Recognition of tail protein X by a helical minibinder

The target is tail protein X from Alphaproteobacteria, or possibly one domain of it. Its site is a largely helical surface that mixes nonpolar and acidic side chains, bordered by loops.

Target sequence: MLRYLTRDGDMIDAIAWAHYGRTAGATEAILAANPDLEARGPKLPAGIEILLPELAPAGVAVRQVRLWD

The starting 80-residue binder: SVKKYIKKIRKKLRKWFKKKIKKLGVKSKKNKKLAEEYFEAFFPREVEEPVRPNPGNAEEAVSDFKKDIEFILKLLKKRE

A model of the two together, with the target as the first chain:
């Protein structure tokens, strides 16, 4: 589980997008892992330590290598 | 037009949002204000703002937005 220290003007959905590459289920997971974070609003001040839980990737495309021409 | 389409979606989502606040019983002035802030901040951005890209299509973006807002409203209600 990663810990992220916020900067002034960080937004919860932007953190989710930047870290997980998605918002679906990611914002919820962040809020669930950080009790009372929702009361601070969508825009965060600097200096808050956010726990970033592990999430399974949604709809992960498997990298394919073509070996012949 | 993409701008007209986004405005139409915004109006629909605003109506849904007000209904959801009532349905979930969010009554505190403070929590209603927070809920409005989340609506505005999380609303899917226009395609022309690449700094924070939306999910792959408009229907997914709307679905994700509604899920996140509903979860937040439930959390705020619990704090009352």
């Amino acid at each position: 589980m990663l810990r992220y220290l916020t900067r002034d003007g960080d937004m919860i959905d932007a953190i989710a997008w930047a870290h997980y590459g998605r918002t679906a289920g990611a914002t919820e997971a962040i809020l669930a892992a950080n009790p009372d974070l929702e009361a601070r609003g969508p825009k965060l001040p600097a200096g808050i330590e956010i726990l970033l839980p592990e999430l399974a990737p949604a709809g992960v495309a498997v990298r394919q290598v073509r070996l012949w021409d | 037009s993409v701008k007209k389409y986004i405005k139409k979606i915004r109006k629909k989502l605003r109506k849904w949002f007000k209904k959801k606040i009532k349905k979930l019983g969010v009554k505190s002035k403070k929590n209603k204000k927070l809920a409005e802030e989340y609506f505005e901040a999380f609303f899917p951005r226009e395609v022309e703002e690449p700094v924070r890209p939306n999910p792959g299509n408009a229907e997914e973006a709307v679905s994700d937005f509604k899920k996140d807002i509903e979860f937040i409203l439930k959390l705020l209600k619990k704090r009352e």

Helix 2 of the binder sets Leu34 against target Ala39 and gathers Glu37, Tyr38, Ala41 and Phe42 around target Pro42. Helix 3 covers target Leu31 with Phe71, Ile72 and Leu75, while its Arg79 pairs with target Asp36 and Glu38. All structures and effects on binding are a prediction model's estimates, not measurements.

Against the starting sequence, which is the initial working design, p.Ile72Thr is predicted to leave binding about the same. Ile72 rests on target Leu31, whereas the smaller, more polar threonine only grazes it, and the pose shifts. Close packing here appears dispensable, but the substitution is not kept.

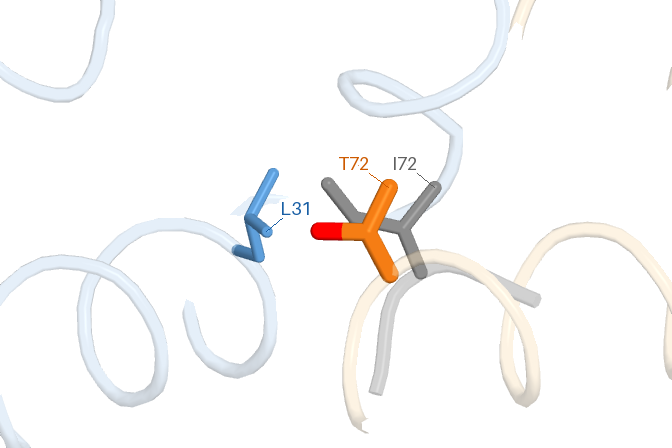
The p.Ile72Thr site, with the old side chain in gray, the new in orange and target Leu31 in blue. Throughout, dashed lines are the polar contacts of just the one model drawn; only those that persist from model to model count as bonds in the text.

Introducing p.Leu34Tyr/p.Tyr38His/p.Arg52Met into helix 2 greatly weakens predicted binding, and the mutant cannot be placed reliably. Binder Tyr38 normally lies against target Glu38, Gly41 and Pro42, hydrogen bonding to the backbone of the first two. Histidine may fall short of that backbone, and a tyrosine at 34 may crowd target Ala39. Arg52 has no steady contact to lose, but the effects cannot be separated.

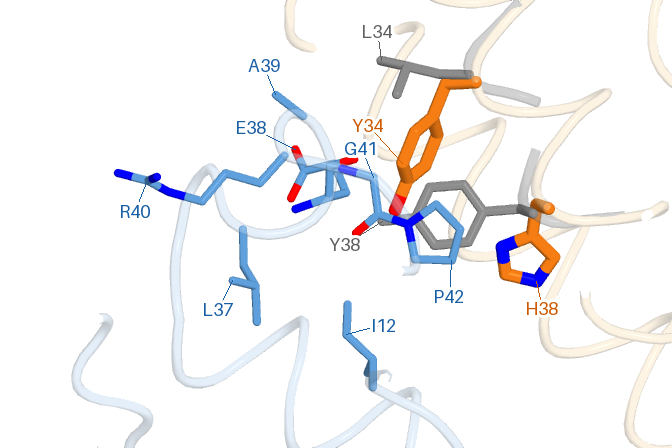
Substitutions p.Tyr38His/p.Leu34Tyr laid onto the earlier pose, near target Glu38, Ala39, Gly41 and Pro42.

Computed affinity after p.Asn54Asp stands roughly level with that of the working design. Neither residue at this binder loop position engages the target steadily, which probably explains why the added charge matters little. Asn54 stays.

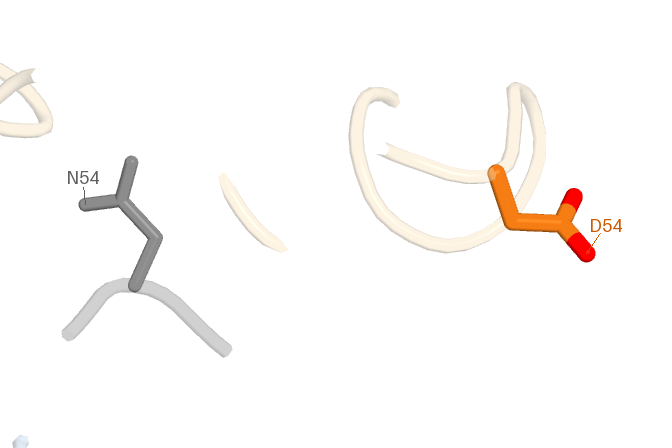
The p.Asn54Asp site, with the old binder laid onto the new pose and no target residue close enough to draw.

The model suggests that p.Glu37Val/p.Tyr38His/p.Phe42Asn leaves affinity far lower than before. No dependable pose emerges. All three original residues touch target Pro42, and Phe42 also meets target Asp13 and Thr27. Aromatic faces pack well against proline rings, so shrinking one and removing another plausibly dismantles this cluster.

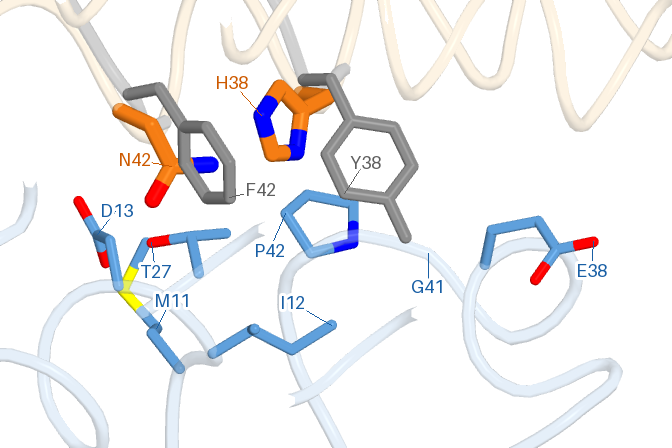
Substitutions p.Tyr38His/p.Phe42Asn laid onto the earlier pose, near target Asp13, Thr27, Gly41 and Pro42.

The p.Lys67Gly/p.Ile72Met/p.Leu75Gln mutant's engagement with the target is expected to fade, and its placement becomes uncertain. Binder Ile72 and Leu75 both cover target Leu31, for which a polar glutamine is a poor partner. Lys67 makes no steady contact, but glycine could loosen helix 3. Either effect, or the methionine, may contribute.

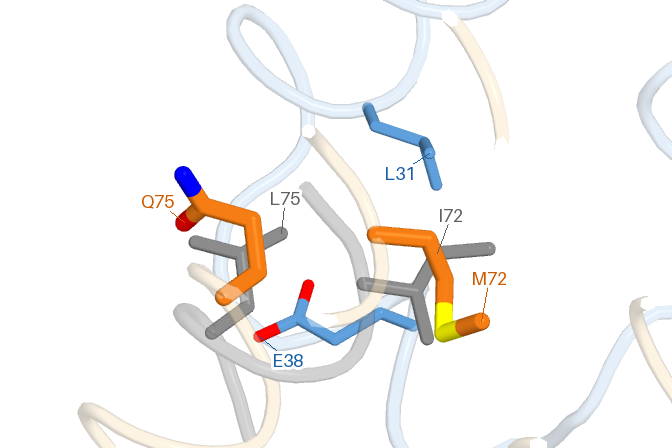
Substitutions p.Leu75Gln/p.Ile72Met beside target Leu31 and Glu38.

Relative to the working design, p.Glu37Thr/p.Phe42His/p.Ile72Met makes the modelled interaction much weaker. The substitutions alter residues facing both target Pro42 and target Leu31, and no trustworthy arrangement remains. Both mutants with a more polar residue in place of binder Phe42 fare badly, suggesting a need for its nonpolar ring, although neither isolates it.

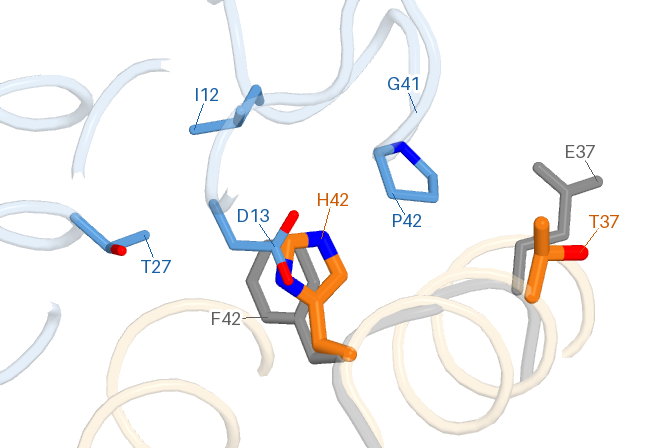
Substitutions p.Phe42His/p.Glu37Thr laid onto the earlier pose, near target Asp13, Thr27 and Pro42.

Against the working design, p.Leu34Ala/p.Glu37Leu/p.Pro53Val is predicted to give a poorer binder. Alanine at 34 loses the contact with target Ala39, leucine at 37 still meets target Pro42, and the pose shifts. The lost packing is a plausible cause, though replacing the proline may also relax a binder loop.

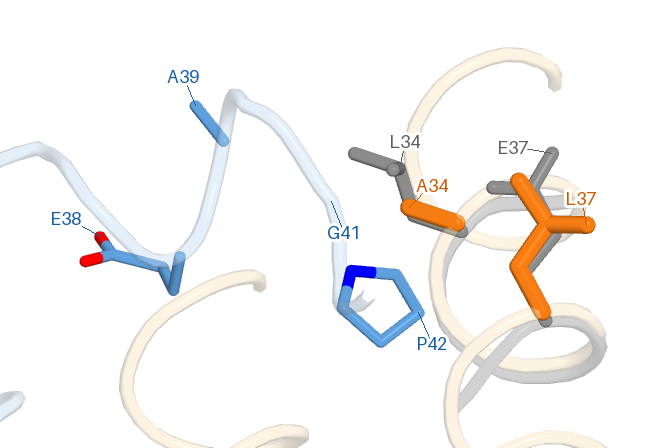
Substitutions p.Leu34Ala/p.Glu37Leu beside target Ala39 and Pro42.

On its own, p.Ile72Tyr in helix 3 sharply weakens predicted binding. Isoleucine fits against target Leu31, but with tyrosine the complex has no well-defined geometry. Since the smaller threonine is tolerated, the likely problem is too little room for a large ring. The starting sequence remains the working design.

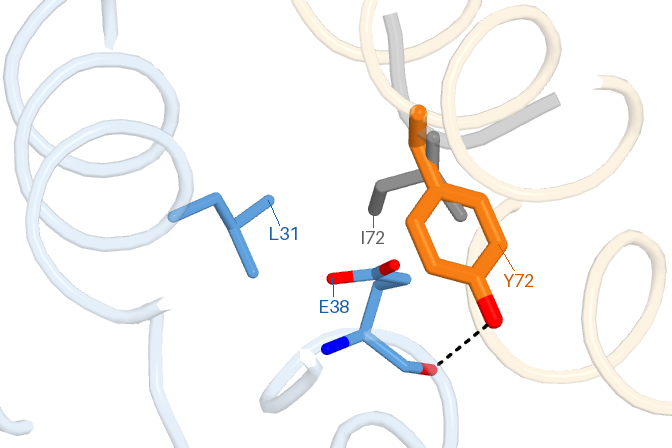
The p.Ile72Tyr site beside target Leu31 and Glu38.

Predicted affinity after p.Glu46Gln/p.Glu59Pro/p.Lys66Met stands above that of the working design. Unlike the glutamate, Gln46 settles against target Thr23. Its binder neighbor Arg45 gains a salt bridge with target Asp13 and packs against Asp13 and Ala14. Removing a nearby negative charge may free the arginine to reach the target, although positions 59 and 66, without steady contacts before or after, could act indirectly. All three substitutions are carried forward.

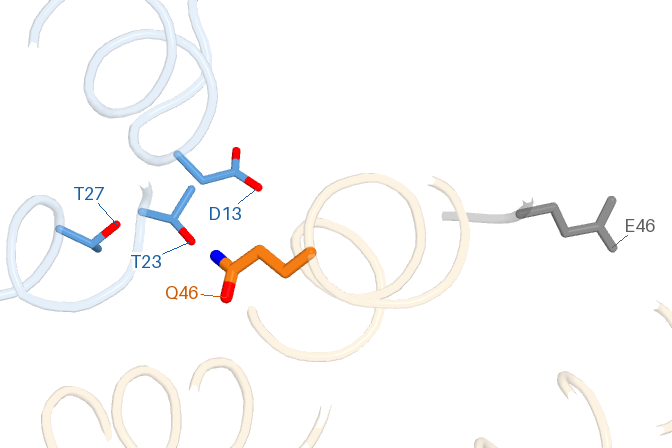
The p.Glu46Gln site near target Asp13, Thr23 and Thr27, with the old binder laid onto the new pose.

The model suggests that p.Arg45Glu/p.Asp68Gln/p.Leu75Phe leaves affinity lower than before. Binder Gln68 keeps a hydrogen bond to target Thr27 and adds one to Thr23, and binder Phe75 extends to target Ala32. However, reversing the charge at 45 removes its contacts with target Asp13, Ala14 and Trp17, while binder Phe42 and Gln46 release target Pro42 and Thr23. Binder Arg52 takes over the Asp13 salt bridge and Val51 gains a backbone hydrogen bond with target Trp17, but the gains apparently do not repay the losses.

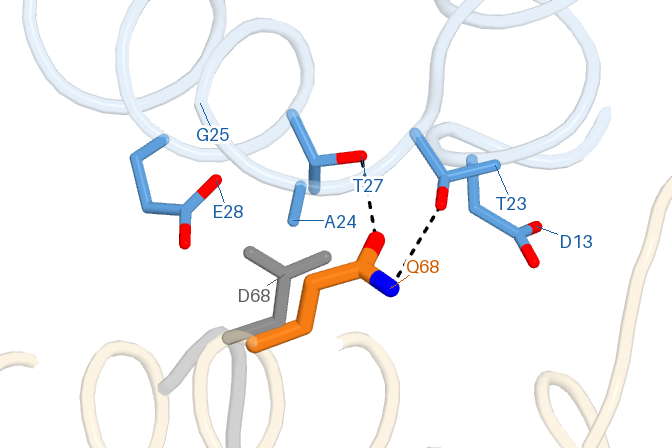
The p.Asp68Gln site near target Thr23, Ala24 and Thr27.

The p.Val62Ala mutant's engagement with the target is expected to remain about steady. Valine at this helix 3 position has no lasting contact, and alanine merely brushes target Leu67 and Trp68, presumably too lightly to matter. Val62 is retained.

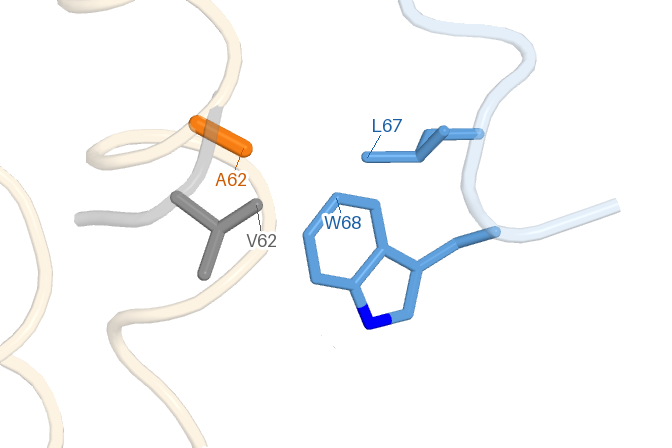
The p.Val62Ala site near target Leu67 and Trp68.

Relative to the working design, p.Glu37Ser makes the computed interaction neither clearly stronger nor weaker. Serine still lies against target Pro42, suggesting that glutamate's length is unnecessary. Binder Phe42 slips off that proline at no evident cost. The substitution is not adopted.

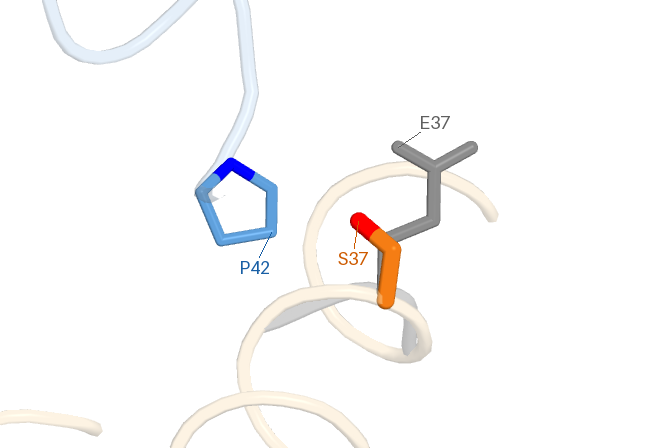
The p.Glu37Ser site beside target Pro42.

Against the working design, p.Lys8Leu/p.Lys19Arg/p.Asp68Thr is predicted to give a better binder. Asp68 touches and hydrogen bonds to target Thr27, whereas threonine packs against both Thr27 and Glu28 and moves the hydrogen bond to Glu28. A compact, neutral hydroxyl group plausibly suits that acidic neighbor better than a carboxylate does. The helix 1 positions, 8 and 19, have no steady target contact, but their share is unknown. All three substitutions join the working design.

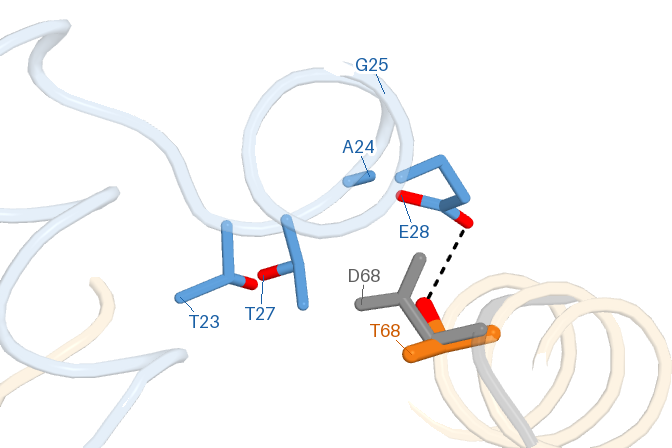
The p.Asp68Thr site near target Thr27 and Glu28.

Placing p.Arg45Lys/p.Val51Ser/p.Arg79Tyr in the binder greatly weakens modelled binding. Lys45, though positive, fails to hold target Asp13, and Ser51 loses a faint contact with target Trp17. Tyr79 only skims target Glu38, where arginine forms salt bridges with both Asp36 and Glu38. Binder Arg52 again pairs with Asp13 without rescuing the mutant. The original arginines' reach and broad charged groups probably matter, though neither is tested alone.

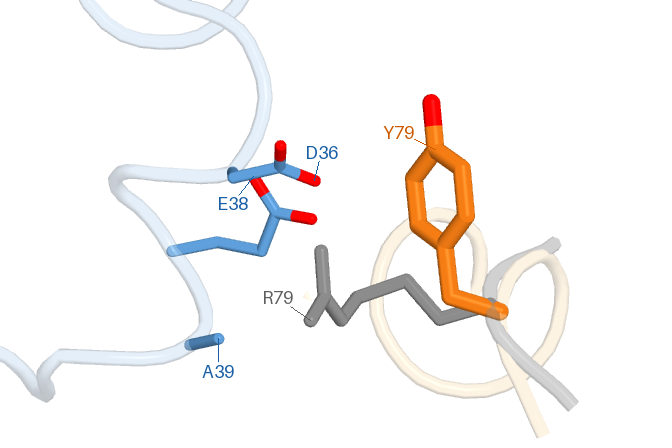
The p.Arg79Tyr site near target Asp36, Glu38 and Ala39.

Expected affinity after p.Tyr38Gln/p.Leu76Tyr/p.Arg79Met stands far below that of the working design. No reliable pose is found. All three original side chains converge on target Glu38. Glutamine lacks the ring of Tyr38, methionine cannot form salt bridges, and tyrosine adds bulk at 76, so several causes are possible.

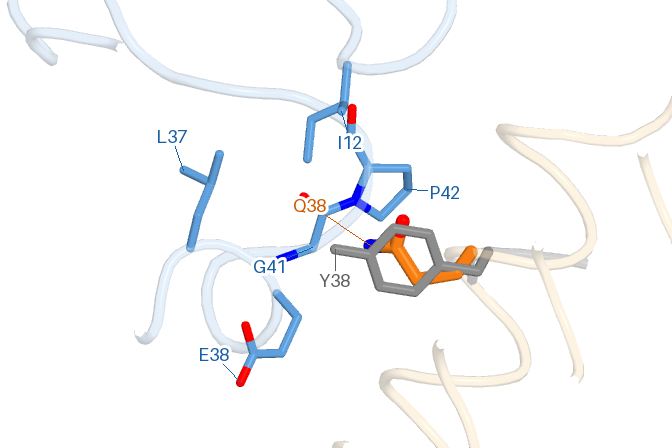
Substitution p.Tyr38Gln laid onto the earlier pose, near target Glu38, Gly41 and Pro42.

The model suggests that p.Glu37Asp leaves affinity higher than before. Aspartate keeps the charge and the contact with target Pro42 on a shorter side chain. Elsewhere, binder Arg45 regains a contact with target Ala14 that lapsed in the mutant introducing Thr68. These small differences do not clearly explain the improvement. The substitution is kept.

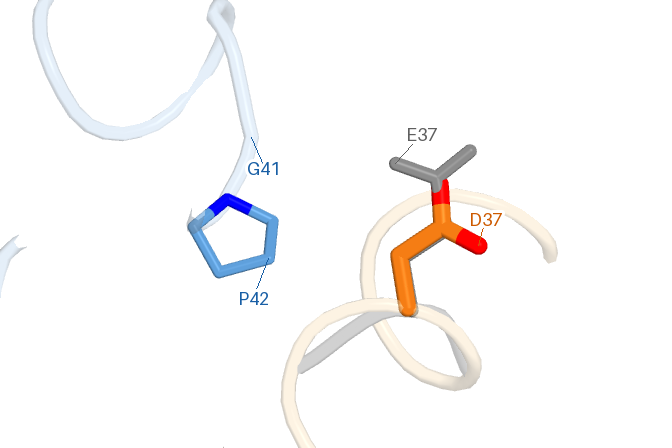
The p.Glu37Asp site beside target Gly41 and Pro42.

The best design overall carries p.Lys8Leu/p.Lys19Arg/p.Glu37Asp/p.Glu46Gln/p.Glu59Pro/p.Lys66Met/p.Asp68Thr. It is predicted to bind far better than the start, through a confidently modelled interface.

Final sequence: SVKKYIKLIRKKLRKWFKRKIKKLGVKSKKNKKLAEDYFEAFFPRQVEEPVRPNPGNAPEAVSDFMKTIEFILKLLKKRE

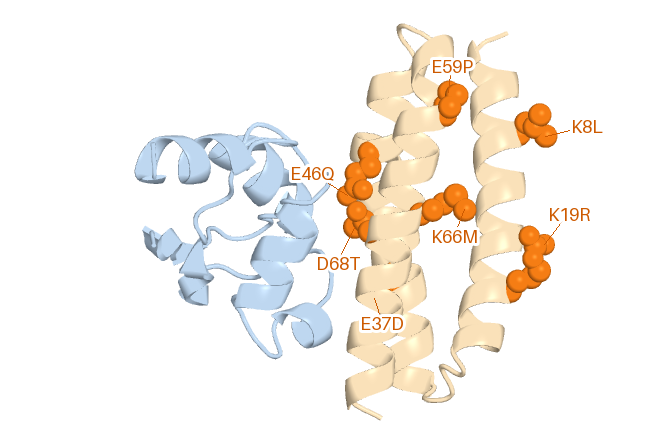
The whole final complex, with the target in pale blue, the binder in pale orange and side chains that differ from the start as orange spheres.

For this target, the predictions favor nonpolar packing supported by arginines that meet its acidic residues. On binder helix 2, they favor aromatic Tyr38 and Phe42, small Ala41 and the short acid Asp37 around target Pro42, with Leu34 reaching target Ala39. On helix 3, they favor Phe71, Ile72 and Leu75 over target Leu31, Leu76 against target Glu38, and neutral Thr68 beside target Thr27 and Glu28. Binder Arg45 and Gln46 engage target Asp13 by a salt bridge and a hydrogen bond respectively, while binder Arg79 bridges target Asp36 and Glu38.

The predictions disfavor a bulky tyrosine at binder position 72. Less certainly, because the evidence comes from combined substitutions, they also disfavor replacing the aromatics at 38 and 42, shortening Leu34, making position 75 polar, or giving up the arginines at 45 and 79.